# Reading the interface of a minibinder against an actinomycete membrane protein

The target is an integral membrane protein from Actinomycetes, and the sequence used here may represent just one domain of it.

Target sequence: MSGPRPVVLFAAATTSYVANVALGTSAATGLVRTHRFRWVHHAVYVSTSVLAGAAASSLLWSPSRAGLRLLPAAVPLAVVPYVSARSRRHPLLALSAAPFFVASLTAALKEQHGVP

The binder is a 94-residue minibinder with three helices.

Starting design: PPSPEAKEAAQLLAEAIQVALIPLKAPYEIKIRMLEYKLKNGLPESPEEEEETKEHLASTKEVLRLIKEVLALPVSEIPKAMPGFIREVIAAAN

Predicted starting complex, target first:
Amino acid sequence: MSGPRPVVLFAAATTSYVANVALGTSAATGLVRTHRFRWVHHAVYVSTSVLAGAAASSLLWSPSRAGLRLLPAAVPLAVVPYVSARSRRHPLLALSAAPFFVASLTAALKEQHGVP
Amino acid sequence: PPSPEAKEAAQLLAEAIQVALIPLKAPYEIKIRMLEYKLKNGLPESPEEEEETKEHLASTKEVLRLIKEVLALPVSEIPKAMPGFIREVIAAAN
């Protein structure tokens, strides 16, 4: 019937992104190193990408403009899987997407409350 | 008593977690089918690899079960289930 409101999609994408960064940080510190834990991290990365895409797609089917703020995150997210997880650039590149997720959620929240 | 803003934020958090978990089902379902196919067709090259594949299948099934269990909750109950869910996922994946 009706899908999630744009603000819910941006919140879910941001939540998934934060979870993915936390999982990557846990692996980088040696806290968990099993092959199966890496699969969880991979699955959450895929989920983050799907949710970010769904959130950005709101530009096409809703009046929300918040997706414009999320679009630049596509670059770091697309590049991150090609950078070694053991390289310092991997976590830095992943974190470079954070301002765009935050900005998109902030914009979506303002739109929900009628603040342009 | 909680402000209207706090109630709104709590509801948004609950909905966001629910929506964030939904797309995780498909990767786990696909991984289960791949692992089951591998075992059914004798593709593990050693007894050690076969045992690791069986363990991976069991842990993947457990994570999917946990995801479905959380998604079956009323949305308002999801946030308080998160600490236990996270703990159990880490245990199953380790």

The site is mostly helical. One stretch of the target presents Val7, Val8, Ala11 and Ala12, close to Arg5 in a loop. Another runs from His35, Arg36 and Phe37 through Trp39 to Ala43, Ser47 and Leu51. The binder lays its first helix across both, while its second helix and the end of its third approach the area around target Arg36.

All structures and effects on binding described here are computed, not measured. Each round makes one or more replacements in the reference, the best design up to that point, and is compared with it.

## Round 1: Glu15→Ile

What happens when Glu15, in the binder's first helix, gives way to a hydrophobic isoleucine?

Prediction: The replacement is strongly disfavored by the calculation. Glu15 rests against target Val8, which might seem to invite a nonpolar partner, yet the variant cannot be placed reliably on the target. Isoleucine is shorter, uncharged and branched near the backbone, so the position may need glutamate's reach, its charge or both. The starting design remains the reference.

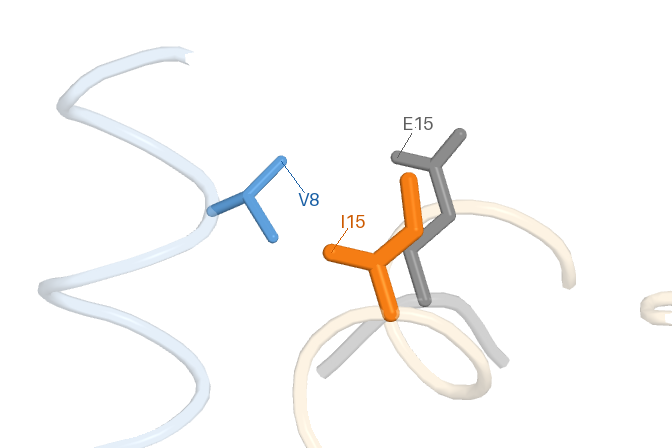
Glu15→Ile laid onto the earlier design's pose beside target Val8, with the old side chain in gray, the new one in orange and target residues in blue. Here and below, any dashes link polar atoms that lie close in one sampled model; the description keeps to bonds found in a majority of the models.

## Round 2: Tyr28→Phe and Ile90→Phe

How does the binder fare with phenylalanine in place of both Tyr28 in the first helix and Ile90 in the third?

Prediction: The modelled interface improves. Tyr28 lies against target Trp39 and Ala43, whereas Phe28, lacking the hydroxyl, only grazes Trp39, Val40 and Ala43. Ile90 has no consistent partner, but Phe90 just reaches target Val32 and Phe37.

Both rings suit these nonpolar surroundings, though such light contacts explain little, and neither replacement can be credited alone. Both enter the reference.

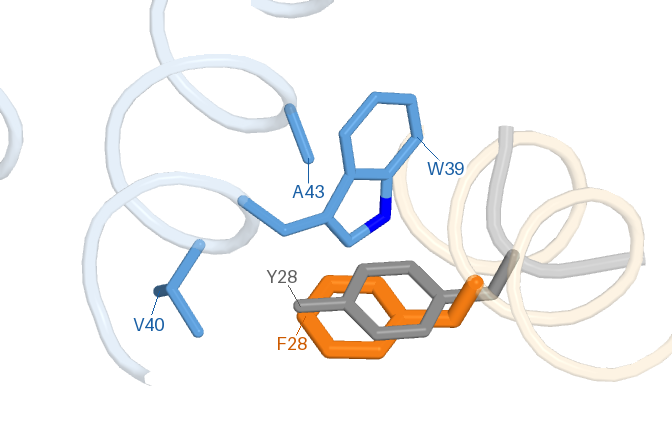
Tyr28→Phe with target Trp39, Val40 and Ala43.

## Round 3: Phe28→Val

What if the binder's new Phe28 shrinks to valine?

Prediction: Computed binding goes down. Val28 sits against target Trp39, and binder Thr60 also comes into contact with that tryptophan, but the ring's light touches on Val40 and Ala43 disappear. A short side chain probably covers too little of this patch. Phe28 stays.

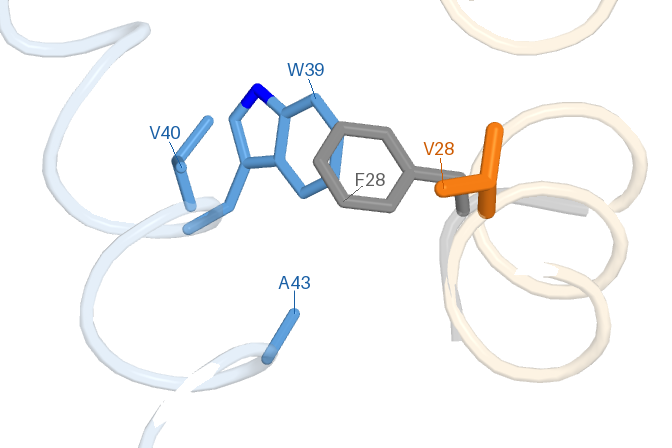
Phe28→Val with target Trp39, Val40 and Ala43.

## Round 4: Glu77→Gln

Does it matter whether Glu77, in the binder's third helix, carries a charge?

Prediction: Predicted affinity is essentially unchanged. Neither glutamate nor glutamine makes lasting contact with the target here, so exchanging an acid for an amide of similar size has little to act on. The reference keeps Glu77.

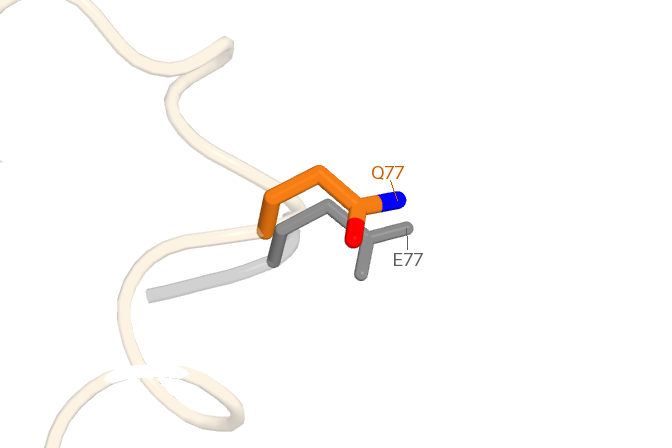
Glu77→Gln, with no target residue near enough to be drawn.

## Round 5: Ala16→Leu and Ala92→Gln

What follows from enlarging two binder alanines, Ala16 in the first helix to leucine and Ala92 in the third to glutamine?

Prediction: This variant is expected to be a much weaker binder, and no trustworthy arrangement of the complex emerges. In the reference, Ala16 nestles against target Ala11 and Ala12, while Ala92 has no regular partner.

Facing alanines let helices approach closely, so crowding by leucine is a plausible cause, although the glutamine cannot be ruled out. Both alanines are retained.

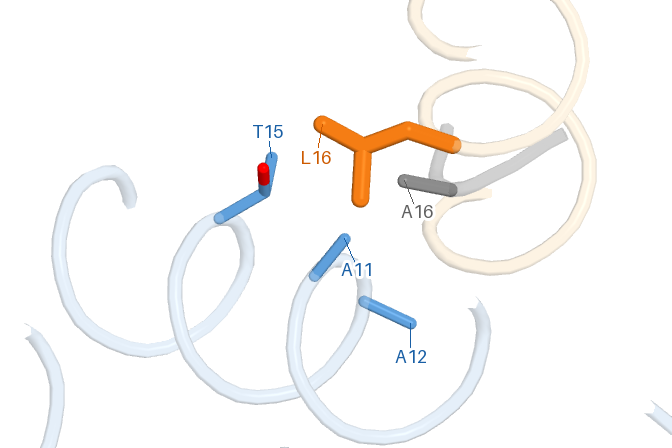
Ala16→Leu with target Ala11, Ala12 and Thr15.

## Round 6: Glu15→Asp and Pro23→His

How does the binder's first helix respond to aspartate at position 15 together with histidine at position 23?

Prediction: The modelled interface deteriorates sharply. In the current reference, Glu15 forms a salt bridge with target Arg5 as well as touching Val8, and Asp15 keeps only the Val8 contact. Pro23 meets target Ser47 and Leu51, but His23 meets only Leu51. A salt bridge from binder Glu52 to target Arg36 also goes.

Aspartate has the charge but may lack the length to reach Arg5, while isoleucine in round 1 has neither. The bulkier, polar histidine may also fit poorly, and the two effects cannot be separated. Neither replacement is kept.

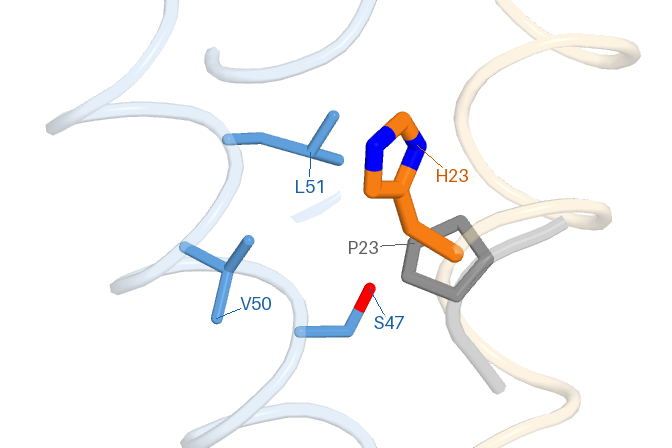
Pro23→His with target Ser47, Val50 and Leu51.

## Round 7: Pro27→Val and Thr60→Leu

What is the effect of valine for Pro27 in the binder's first helix, combined with leucine for Thr60 in its second?

Prediction: Predicted affinity increases. Pro27 contacts only target Ala43, while Val27 extends to Trp39 and Val46 as well. Leu60 settles against Trp39, where Thr60 has no stable contact. Elsewhere, binder Pro23 gains target Val50, His56 gains Trp39, and Leu24 gains a backbone hydrogen bond to Ser47.

The likely benefit is fuller burial of the tryptophan's broad ring and its nonpolar neighbors. Removing a proline may also relax the helix. The pair shares the credit and is carried forward.

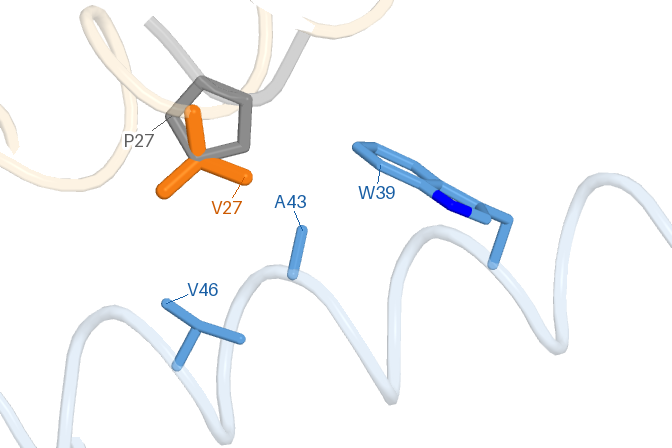
Pro27→Val with target Trp39, Ala43 and Val46.

## Round 8: Leu24→Ile

Can the binder's first helix tell Leu24 from its isomer, isoleucine?

Prediction: It can, and computed binding falls. Leu24 fits against target Ala43, Val44 and Ser47. Ile24 loses Ala43 and the backbone hydrogen bond to Ser47, and further along the helix, binder Val19 parts from target Val8.

Size and hydrophobicity hardly differ, so shape is the likely cause: branching nearer the backbone may alter how the helix is seated. Leu24 remains.

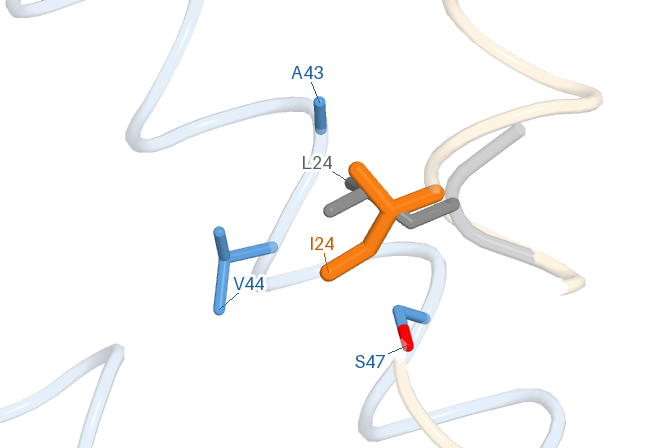
Leu24→Ile with target Ala43, Val44 and Ser47.

## Round 9: Ser59→Ile

What does isoleucine do in place of Ser59, in the binder's second helix?

Prediction: The calculation disfavors it. Both side chains touch target Arg36, so the added bulk finds no new partner. Binder Asn94 gains a hydrogen bond to the backbone of target Arg33, but His56 loses Arg36, Phe90 loses Phe37, and Ala93 loses its backbone hydrogen bond to Thr34. The branched side chain seems to unsettle its surroundings, and the reference is unchanged.

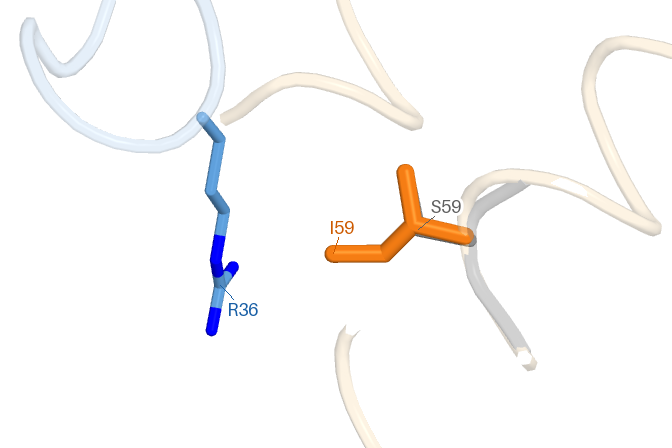
Ser59→Ile with target Arg36.

## Round 10: Phe28→Leu

Can leucine stand in for the aromatic ring of binder Phe28?

Prediction: The leucine variant is expected to be a weaker binder. In this reference, Phe28 lies against target Trp39 and Ala43, whereas Leu28 merely brushes Trp39. Binder Leu24 also loses its packing against target Ser47, and Asn94 its backbone hydrogen bond to Arg36.

Together with the valine result, this suggests that the ring's reach or flat shape matters beyond hydrophobicity alone. Phe28 is kept.

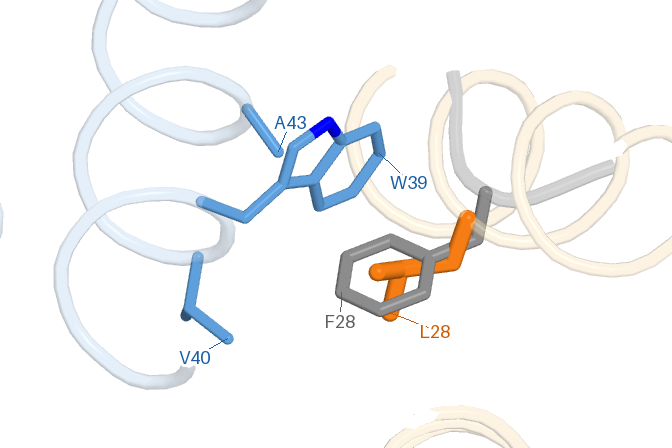
Phe28→Leu with target Trp39, Val40 and Ala43.

## Round 11: Ser59→Asp

What comes of giving binder position 59 a negative charge?

Prediction: Computed binding stays about level. Asp59 keeps the contact with target Arg36 and adds a salt bridge to it. Meanwhile, binder His56 loses Arg36, and Asn94 loses both target Val32 and its backbone hydrogen bond to Arg36.

These losses may cancel the gain, and an exposed salt bridge is often worth little because both charges must shed water. The aspartate is not adopted.

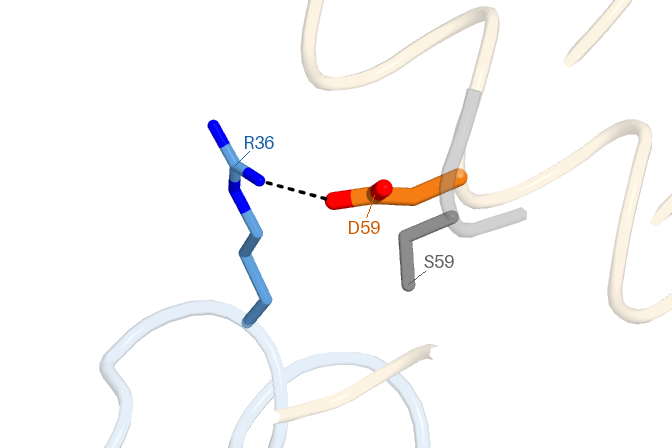
Ser59→Asp with target Arg36.

## Round 12: Ser59→Phe

And if binder Ser59 becomes phenylalanine?

Prediction: This replacement is favored by the calculation. Phe59 lies against target Arg36 and also reaches Val40, while binder Ala92 gains a backbone hydrogen bond to Arg36. In exchange, binder Phe28 loses Ala43, His56 loses Arg36, and Glu55 gives up a salt bridge with that arginine.

An aromatic face suits arginine's long chain and flat, charged tip. The extra reach to Val40, which serine, isoleucine and aspartate all lack, may be what outweighs the losses. Phe59 joins the reference.

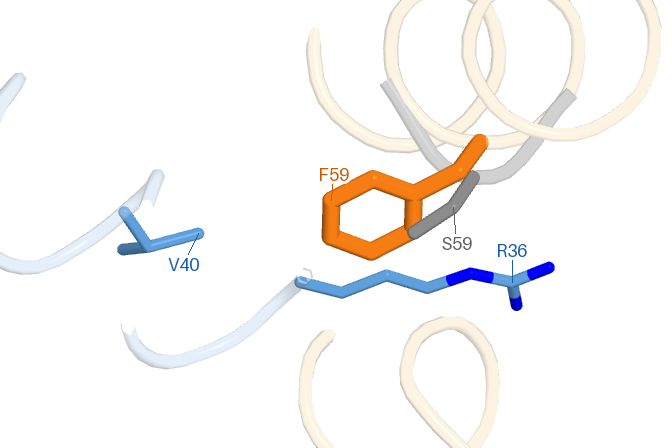
Ser59→Phe with target Arg36 and Val40.

## Round 13: Ala16→Met and Pro23→Met

How do flexible methionines perform in place of Ala16 and Pro23 in the binder's first helix?

Prediction: Predicted affinity decreases steeply, and the binder's position on the target becomes uncertain. In the reference, Ala16 sits against target Ala11 and Ala12, and Pro23 against Ser47, Val50 and Leu51.

As in rounds 5 and 6, larger side chains may hold the helices apart. Neither position is ever changed alone, however, so either could be responsible. Both replacements are dropped.

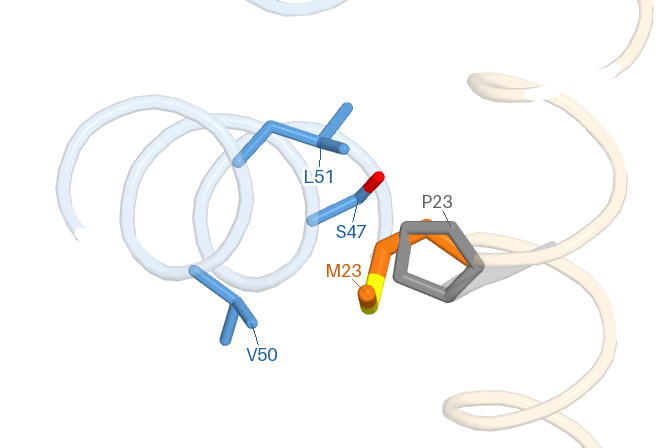
Pro23→Met with target Ser47, Val50 and Leu51.

## Round 14: His56→Phe

What happens when His56, in the binder's second helix, trades its polar ring for that of phenylalanine?

Prediction: Computed binding goes up. His56 touches only target Trp39 at this stage, while Phe56 spans His35, Arg36 and Trp39. The larger, nonpolar ring probably covers these flat side chains more fully, without burying polar nitrogens. Phe56 is carried forward.

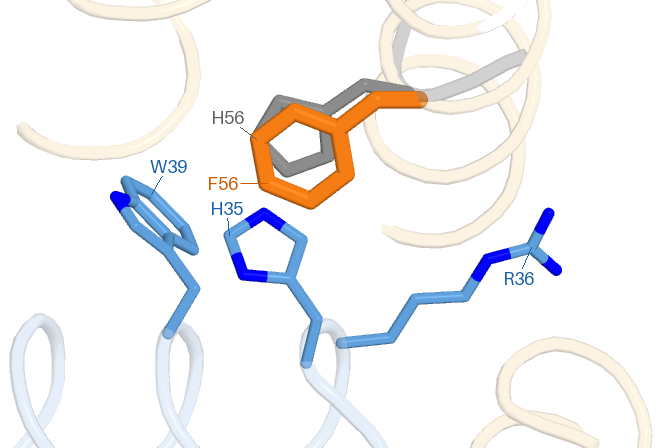
His56→Phe with target His35, Arg36 and Trp39.

## Round 15: Val27→Tyr

How does a large tyrosine compare with Val27 in the binder's first helix?

Prediction: The modelled interface is about as good as before. Tyr27 preserves the contacts with target Trp39, Ala43 and Val46, and it both touches and hydrogen-bonds to His42. There is apparently room for the ring, but the contacts do not explain why these additions bring no gain. Val27 stays.

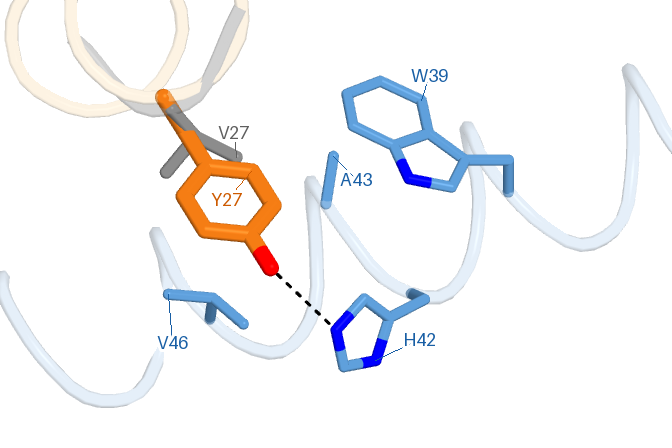
Val27→Tyr with target Trp39, His42, Ala43 and Val46.

## Round 16: Val27→Ile

What about extending binder Val27 by a single carbon, to isoleucine?

Prediction: Predicted affinity hardly moves. Ile27 adds target Ser47 to valine's partners, but binder Pro23 loses Val50 and Leu24 loses its backbone hydrogen bond to Ser47. Gain and loss appear to balance, and the reference keeps valine.

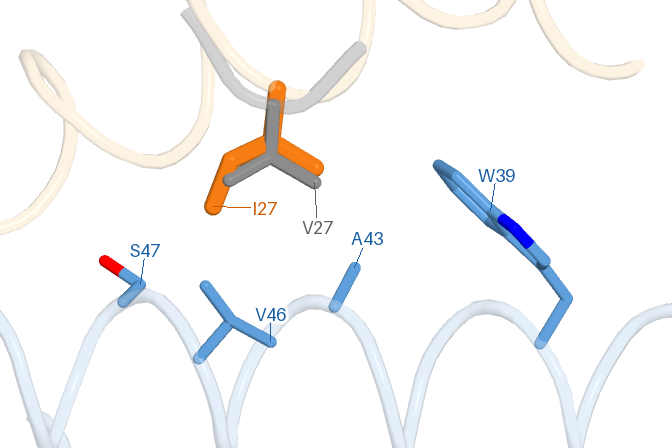
Val27→Ile with target Trp39, Ala43, Val46 and Ser47.

## The resulting design

The best design overall comes from round 14 and carries Pro27→Val, Tyr28→Phe, His56→Phe, Ser59→Phe, Thr60→Leu and Ile90→Phe. It is expected to be a much stronger binder than the starting design, and its interface is modelled with confidence.

Final design: PPSPEAKEAAQLLAEAIQVALIPLKAVFEIKIRMLEYKLKNGLPESPEEEEETKEFLAFLKEVLRLIKEVLALPVSEIPKAMPGFIREVFAAAN

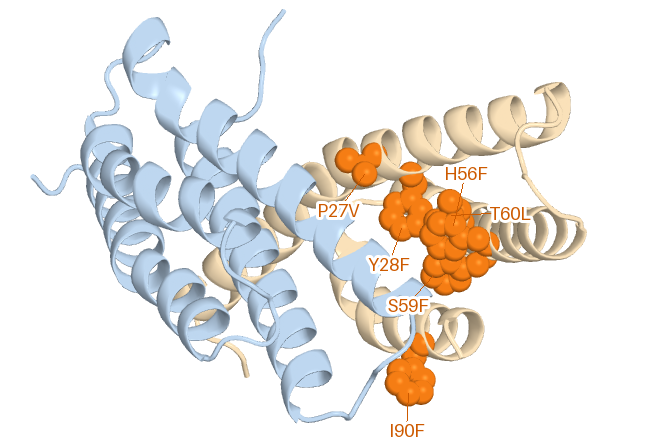
The whole final complex, with the target in pale blue, the binder in pale orange and side chains that differ from the start as orange spheres.

## What this target wants from a binder

The predictions favor nonpolar and aromatic cover around target Trp39 and Arg36. Binder positions 27, 28, 56 and 60 surround the tryptophan, along with Lys31. Phenylalanine is preferred at 28 over valine or leucine, at 56 over histidine, and at 59, where it spans target Arg36 and Val40. Valine, isoleucine and tyrosine serve about equally at 27. Leu60 and Phe90, the latter against target Val32 and Phe37, are supported only as members of pairs.

Along the rest of the first helix, the predictions favor preserving the close fit: glutamate at 15 for target Arg5, leucine at 24 beside Ala43, Val44 and Ser47, and probably compact residues at 16 and 23. Binder Leu12, Val19 and Ala20 also cover the target's small nonpolar side chains, and Glu8 hydrogen-bonds to target His113, though these positions are untested.

The calculation argues against isoleucine at 15, 24 or 59 and, less certainly, against aspartate at 15 or bulk at 16 and 23. An added salt bridge at 59, an added hydrogen bond at 27 and a charge removed away from the interface each bring no predicted gain.